Biochemist: The target is a HIT family protein from Bacteroidota: MEGFKNKFQTDRYTVFQVGNWIISLRPQQVTIGSLIVFLNRPCTDLSNLTEEESLHLGEVFKFVNKLLKSSFLPDKINYLALMMVDDQVHFHVIPRYKTSVVFEGKQYEDIAWPKPPNLMEALSLSDDVVESICEYLKISPKSE

The starting nanobody, numbered sequentially along its chain, is: EVQLVESGGGLVQAGGSLRLSCVASGITGGLVGMAWYRQPPGNERDWVATIHLDFVAYADSVKGRFTVSRDNAKNTLYLQMNSLEPEDTATYYCWDFRSRIWGQGTLVTVSS

Co-folded model of the target and the binder:
Amino acid sequence: MEGFKNKFQTDRYTVFQVGNWIISLRPQQVTIGSLIVFLNRPCTDLSNLTEEESLHLGEVFKFVNKLLKSSFLPDKINYLALMMVDDQVHFHVIPRYKTSVVFEGKQYEDIAWPKPPNLMEALSLSDDVVESICEYLKISPKSE
Amino acid sequence: EVQLVESGGGLVQAGGSLRLSCVASGITGGLVGMAWYRQPPGNERDWVATIHLDFVAYADSVKGRFTVSRDNAKNTLYLQMNSLEPEDTATYYCWDFRSRIWGQGTLVTVSS
């Protein structure tokens, strides 16, 4: 668990929490807005969720869909539960762009579209841009 | 500096209601992503509810009885607690996901 949190810098990049699920910005941005959704208790098998955790996961996906759609207008969102390298239950949440997305005046493409995302291939972003994406997600929806 | 101050706790009989307030100061851009947690006596801090704009989610133990809301004009997060049970006895904390700040807590005691 601590190794997972250190690898993804989740203490730095947590955006939101629902029950035992943490929604964190993925430091290695595959596409703009890439997230990690992980279970904040030791659990290495997706079949071992409690009923409450399973119900909350549905709410998490609804929330993440609205958050990413309002923030970046992706064409699709991919949810990948692999647990090959890191055993802790988590999802990579990868917004997908048919053409491109603009963030802070710069254009970014989803090179893999329409193929599956390549989790080993991240955008070349400075730490400042990654921090800006994180802050944008925390405050992104409309003013009231 | 961001600060969160909870209030509205107290002693209430089972079946009663309380409304907790969390007043935020030093916030720019309004309240966006906030949560309520509670720490029962002798136990760890448990998640109660999360709000992000129009999205809300609740722990199963409080669903249907508790309602979270916010008033951005007053920079205040609310937790309306109805049909209170002795198991709801805890110190209640608000949390701001952006600043990563806890409030000092407000004690709720539900007597049978």
């Amino acid at each position: 668990m601590e190794g997972f949190k250190n690898k993804f810098q989740t203490d730095r990049y947590t955006v939101f929490q629902v029950g035992n699920w943490i929604i964190s910005l993925r430091p290695q941005q595959v596409t703009i807005g890439s997230l990690i959704v992980f279970l904040n208790r030791p659990c290495t098998d997706l079949s071992n969720l409690t009923e409450e955790e399973s119900l909350h996961l549905g709410e998490v996906f609804k929330f993440v869909n609205k958050l990413l759609k309002s923030s970046f207008l992706p064409d699709k969102i991919n949810y990948l539960a692999l647990m090959m390298v890191d055993d802790q239950v988590h999802f990579h949440v990868i917004p997908r762009y048919k053409t491109s997305v603009v963030f802070e005046g710069k254009q970014y493409e989803d090179i893999a579209w329409p193929k599956p995302p390549n989790l080993m291939e991240a955008l070349s972003l400075s730490d400042d841009v990654v921090e800006s994406i994180c802050e944008y997600l925390k405050i992104s929806p409309k003013s009231e | 500096e961001v600060q969160l101050v909870e209030s509205g706790g107290g002693l209430v009989q089972a079946g009663g209601s309380l409304r907790l307030s969390c007043v935020a100061s030093g916030i720019t851009g309004g309240l966006v992503g906030m949560a309520w947690y509670r720490q029962p006596p002798g136990n760890e801090r448990d998640w109660v509810a999360t709000i992000h704009l129009d999205f809300v989610a609740y722990a199963d133990s409080v669903k249907g009885r508790f309602t979270v809301s916010r008033d951005n004009a007053k920079n205040t997060l609310y937790l309306q607690m109805n049909s209170l049970e002795p198991e709801d006895t805890a110190t209640y904390y608000c949390w701001d996901f952006r600043s990563r700040i806890w409030g000092q807590g407000t004690l709720v005691t539900v007597s049978s």

Structural biologist: All the structures and outcomes here are computed predictions about the interface, not measurements.

Biochemist: What do the binder changes V32->L in CDR1 and R100->H in CDR3 do?

Structural biologist: This variant ranks worse than the start, which remains the baseline. Originally, V32 rests against target I139, while R100 lies against target D11 and hydrogen-bonds to its backbone. The variant cannot be placed reliably, so its contacts offer no explanation.

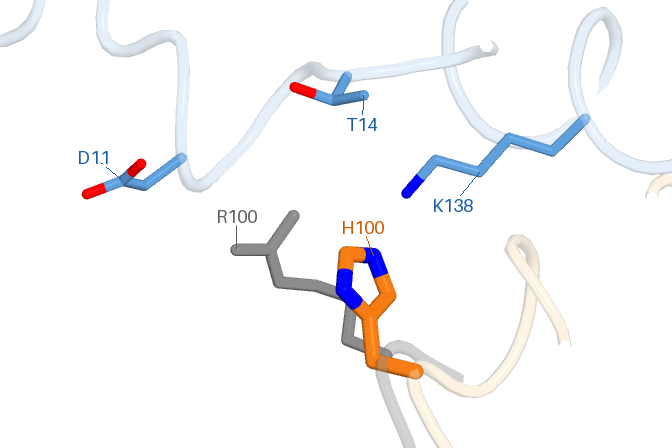
Binder change R100->H, with the old side chain gray, the new one orange, and target D11, T14 and K138 blue. The close-ups each come from a single predicted structure, whose polar contacts are dashed; the text counts only contacts that most of the models share.

Biochemist: How about V32->R, with F55->V in CDR2?

Structural biologist: The pair ranks better and becomes the baseline. Arginine keeps the contact with target I139 and adds a hydrogen bond to its backbone. F55 lay against target F16, V18, E59 and F63, whereas valine meets F63 and K66. Binder T50 and A57 now also reach F63, so the smaller residue may let CDR2 settle differently, though either change could be responsible.

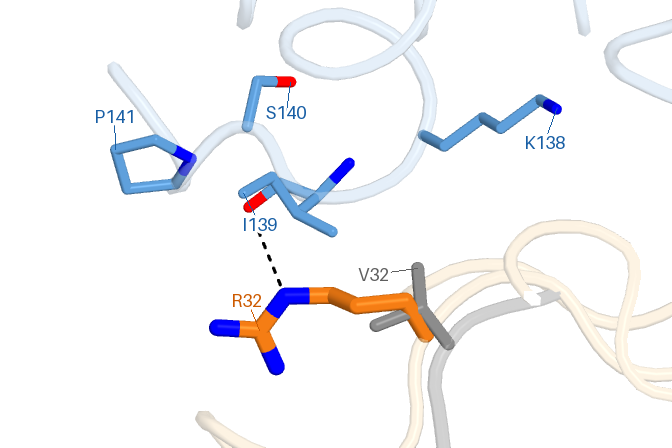
Binder change V32->R beside target K138, I139, S140 and P141.

Biochemist: And H52->Y, in CDR2?

Structural biologist: It ranks about the same, so histidine stays. Tyrosine retains the contacts with target F16 and F63, reaches K66 and L67, and hydrogen-bonds to S70. Extra contacts alone evidently don't guarantee a gain.

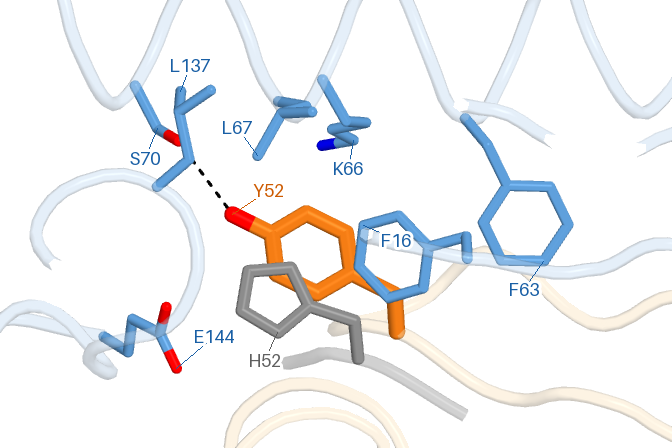
Binder change H52->Y among target F16, F63, K66, L67 and S70.

Biochemist: What about H52->F?

Structural biologist: That is predicted to boost binding, and it joins the baseline. Like tyrosine, phenylalanine extends beyond target F16 and F63 to K66 and L67, but it makes no bond to S70. This largely nonpolar patch probably suits a plain hydrophobic ring, without the cost of stripping water from a hydroxyl or from histidine's nitrogens.

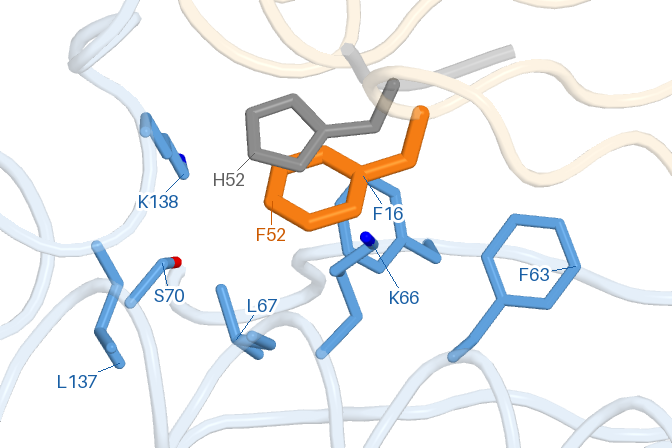
Binder change H52->F among target F16, F63, K66 and L67.

Biochemist: What happens with G33->N in CDR1 and D54->S in CDR2?

Structural biologist: They rank worse. Glycine only grazed target F16, and asparagine gains a hydrogen bond to the backbone of target V15. However, serine replaces a salt bridge to target K66 with a hydrogen bond, and binder F52 loses contact with F16. Those losses may outweigh the gain.

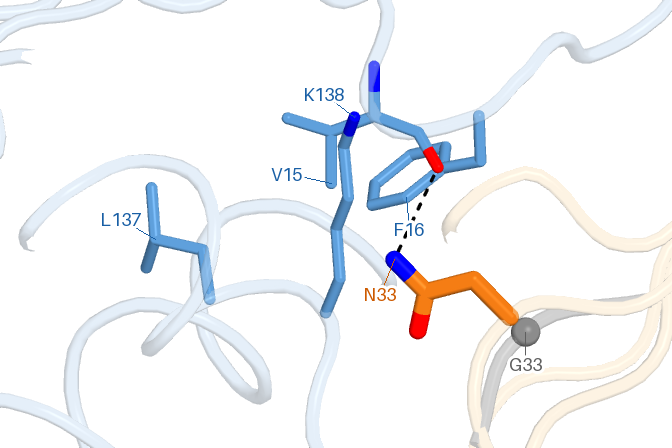
Binder change G33->N near target V15 and F16.

Biochemist: And G29->S in CDR1 with F52->W?

Structural biologist: This variant ranks far worse. Position 29 stays peripheral, brushing target I139 instead of S140. Tryptophan keeps target F63, K66 and L67 but loses F16, while binder framework residues Y37 and W47 lose contacts with target Q17. The larger ring may shift the binder, although its effect isn't isolated.

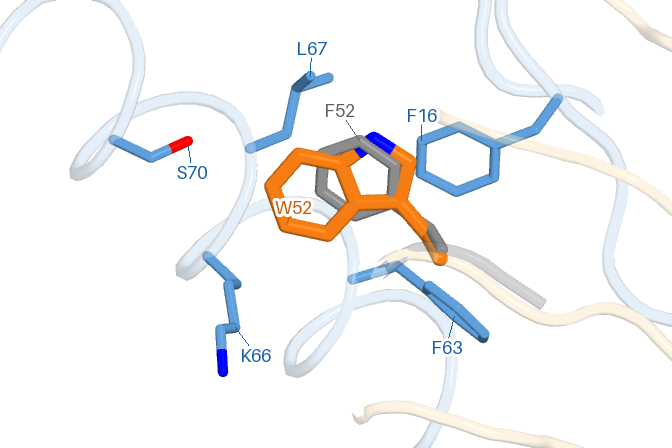
Binder change F52->W with target F16, F63, K66 and L67.

Biochemist: Suppose G29->S comes with V55->F instead?

Structural biologist: Predicted binding diminishes sharply. In the baseline, G29 skims target S140 and V55 sits against target F63 and K66. No dependable arrangement emerges for the variant, so I can't say what either new residue touches.

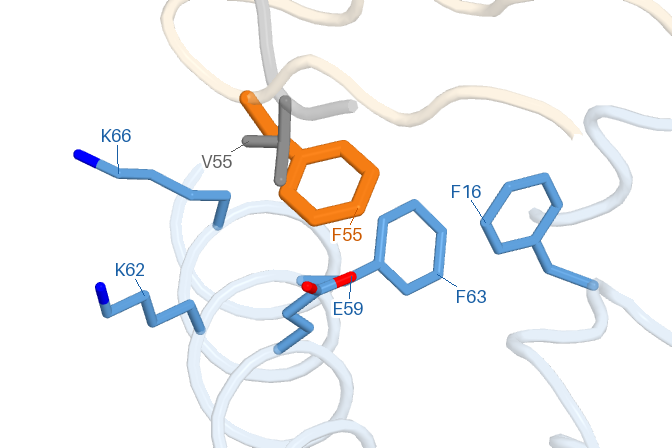
Binder change V55->F near target F16, E59, F63 and K66.

Biochemist: How do G29->E and F52->N fare?

Structural biologist: They rank far worse, again without a trustworthy model of the complex. Small, polar asparagine seems a poor substitute for a ring lying against target F16, F63 and L67. Replacing flexible glycine with a charged residue could also contribute.

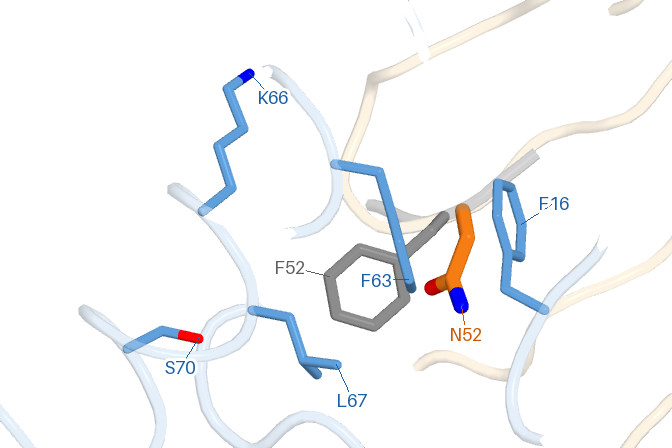
Binder change F52->N amid target F16, F63, K66 and L67.

Biochemist: What about restoring two starting residues, with R32->V and V55->F?

Structural biologist: That is predicted to diminish binding greatly. Baseline R32 lies along target L137 through P141, hydrogen-bonding to S70, S71 and the backbone of Y136, L137 and I139. A valine side chain cannot make such bonds. The variant's placement is uncertain, but it differs from the start only by F52, so perhaps phenylalanines at binder positions 52 and 55 also compete for room around target F63.

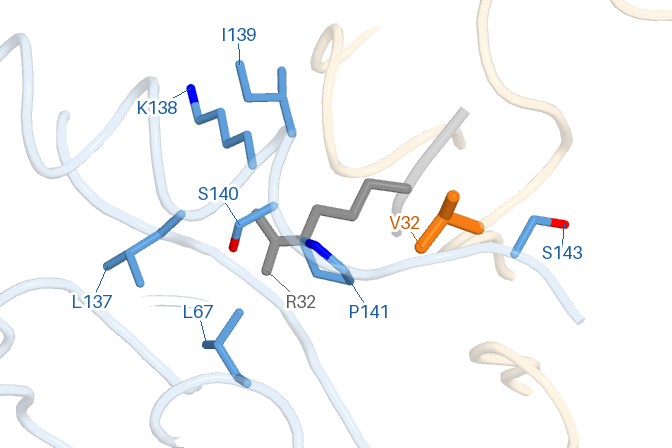
Binder change R32->V alongside target L137, K138, I139, S140 and P141.

Biochemist: What comes of G33->S, with F97->W in CDR3?

Structural biologist: The variant ranks better, and both changes enter the baseline. Where glycine hardly reached target F16, serine rests against it and hydrogen-bonds to the backbone of V15. Tryptophan covers target T14 through Q17, as phenylalanine did, and the backbones of binder W97 and R32 gain hydrogen bonds with target K138. Together they may secure both the target's strand and its K138 region, but the credit can't be divided.

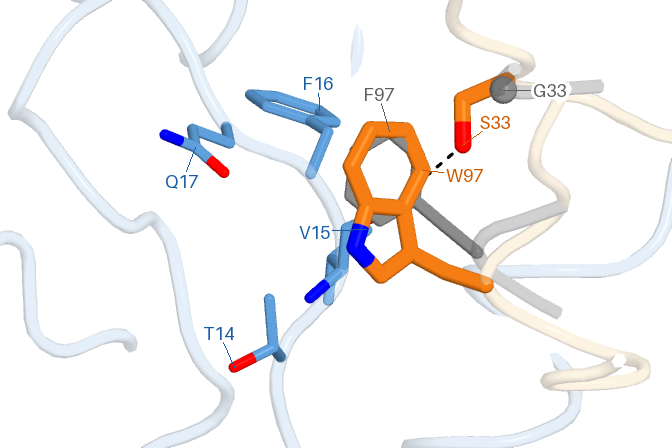
Binder changes F97->W and G33->S beside target T14, V15, F16 and Q17.

Biochemist: And R32->K with D54->E?

Structural biologist: They rank far worse, despite preserving both charges. Glutamate keeps the salt bridge to target K66. Lysine touches only target K138 and I139, losing the hydrogen bonds R32 made to S71, K138 and I139, and binder W47 loses its hold on target Q17. I suspect arginine's broad, hydrogen-bonding tip matters beyond its charge, though the longer glutamate may share the blame.

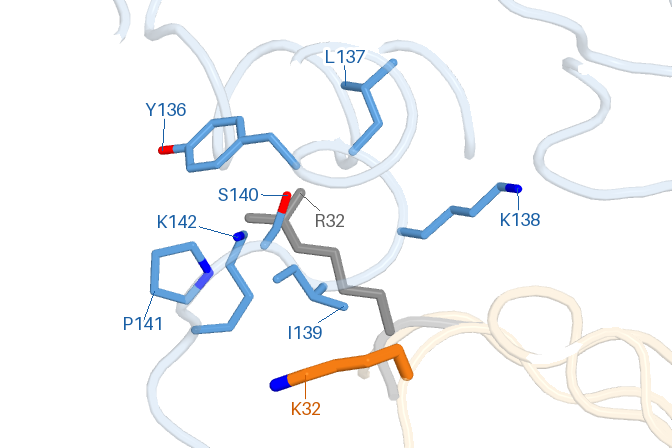
Binder change R32->K along target Y136 through K142.

Biochemist: How about G30->S in CDR1 with W97->Y?

Structural biologist: This pair is predicted to diminish binding. G30 makes a backbone-to-backbone hydrogen bond with target S140, which serine merely brushes. Tyrosine keeps target V15 and F16 and bonds to the backbone of Q17, but gives up T14 and the bond to K138. Glycine's flexibility, tryptophan's wider surface or both may matter.

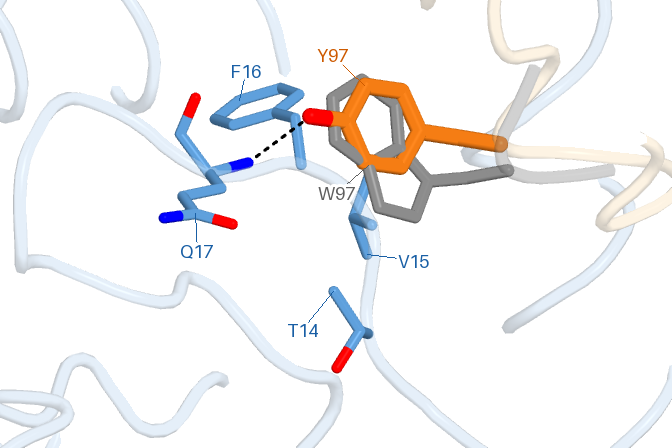
Binder change W97->Y next to target T14, V15, F16 and Q17.

Biochemist: What do A57->P in CDR2 and R98->H in CDR3 do?

Structural biologist: They rank far worse. Baseline A57 nestles against target E59 and F63, while R98 forms a salt bridge with target E135 and touches K138 and I139. Proline could distort the backbone, and shorter, mostly neutral histidine would probably lose the bridge. Without a reliable structure, both ideas remain inferences.

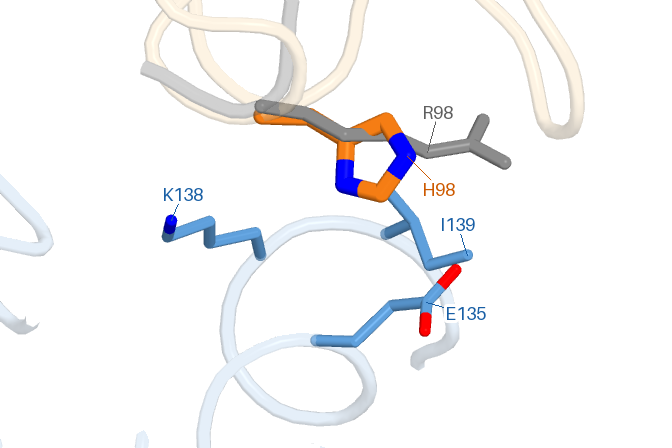
Binder change R98->H near target E135, K138 and I139.

Biochemist: And L31->I in CDR1 together with F52->W?

Structural biologist: Binding is predicted to diminish steeply. Leucine only skirted target K138 and S140, and isoleucine makes no consistent contact. Tryptophan keeps all of phenylalanine's partners, yet binder R32 loses hydrogen bonds to target S71 and K138. Both W52 variants lose contacts elsewhere, which suggests excess bulk, although each carries another change.

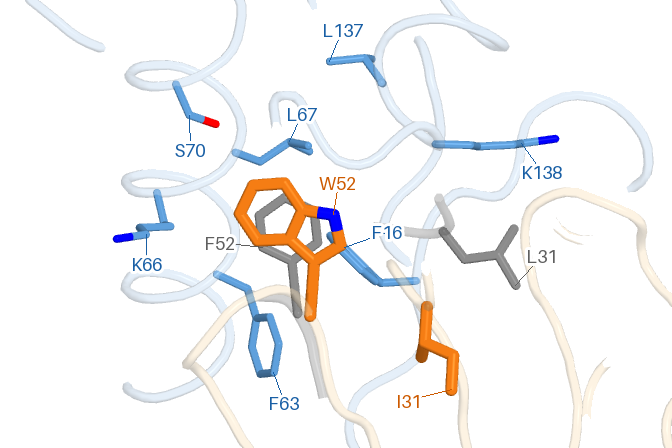
Binder changes F52->W and L31->I with target F16, F63, K66, L67 and K138.

Biochemist: What about L53->W and A59->E, both in CDR2?

Structural biologist: That variant ranks far worse. Leucine touched target K66, and tryptophan adds S70, P141 and E144. Glutamate, however, puts a negative charge near target E52, which alanine scarcely contacted. Binder R32, S33 and W97 also lose contacts, so charge repulsion, displacement by the large ring or both could be at work.

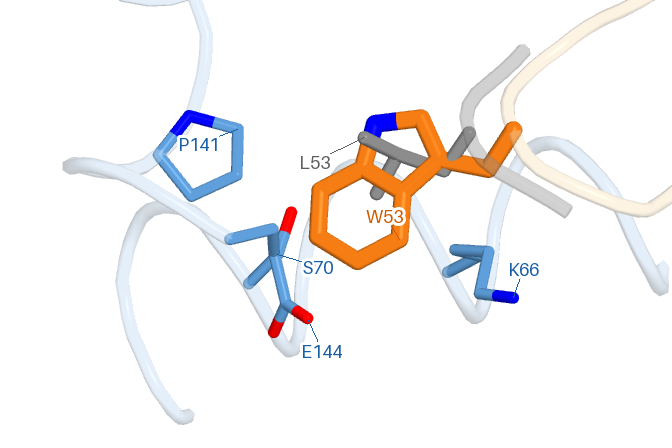
Binder change L53->W beside target K66, S70, P141 and E144.

Biochemist: And R32->N by itself?

Structural biologist: It ranks worse, so arginine stays. Its hydrogen bonds and close fit along target L137 through P141 give way to glancing contacts with I139 and P141, and binder W97 loses its bond to target K138. This isolates position 32: asparagine can donate hydrogen bonds, but is probably too short to make them here.

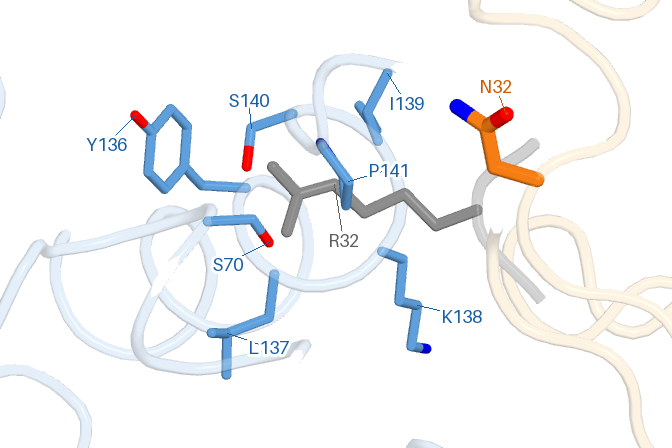
Binder change R32->N near target S70 and Y136 through P141.

Biochemist: Which design is best overall?

Structural biologist: The one carrying V32->R, G33->S, H52->F, F55->V and F97->W. It ranks far better than the start, with moderate confidence in its predicted interface. Its sequence is: EVQLVESGGGLVQAGGSLRLSCVASGITGGLRSMAWYRQPPGNERDWVATIFLDVVAYADSVKGRFTVSRDNAKNTLYLQMNSLEPEDTATYYCWDWRSRIWGQGTLVTVSS

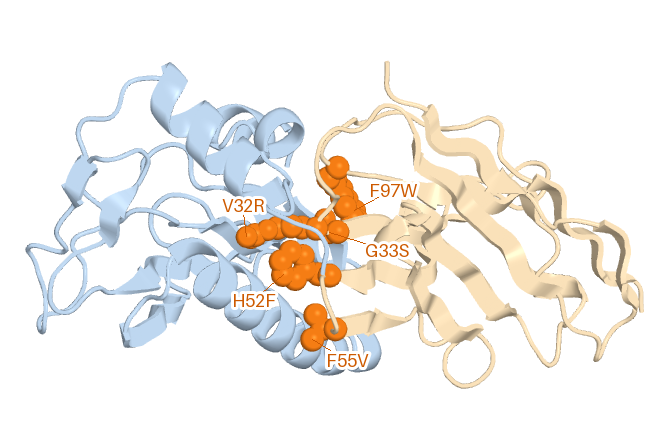
The whole final complex, with the target pale blue, the binder pale orange, and side chains that differ from the start as orange spheres.

Biochemist: So what does this target want from a binder?

Structural biologist: The predictions most clearly favor arginine at binder position 32, for reach and hydrogen bonding around target I139, and phenylalanine at 52, for the hydrophobic patch of target F16, F63 and L67. Paired changes also support compact valine at 55, and serine at 33 with tryptophan at 97 against the target's V15 to Q17 strand, which binder Y37, W47 and T50 also engage.

They favor keeping glycine at binder position 30 and the salt bridges from binder D54 to target K66 and binder R98 to target E135, though none is isolated. They disfavor shorter side chains at 32. On paired evidence, they also argue against tryptophan or asparagine at 52, phenylalanine at 55 alongside F52, tryptophan at 53, proline at 57, and an added negative charge near target E52.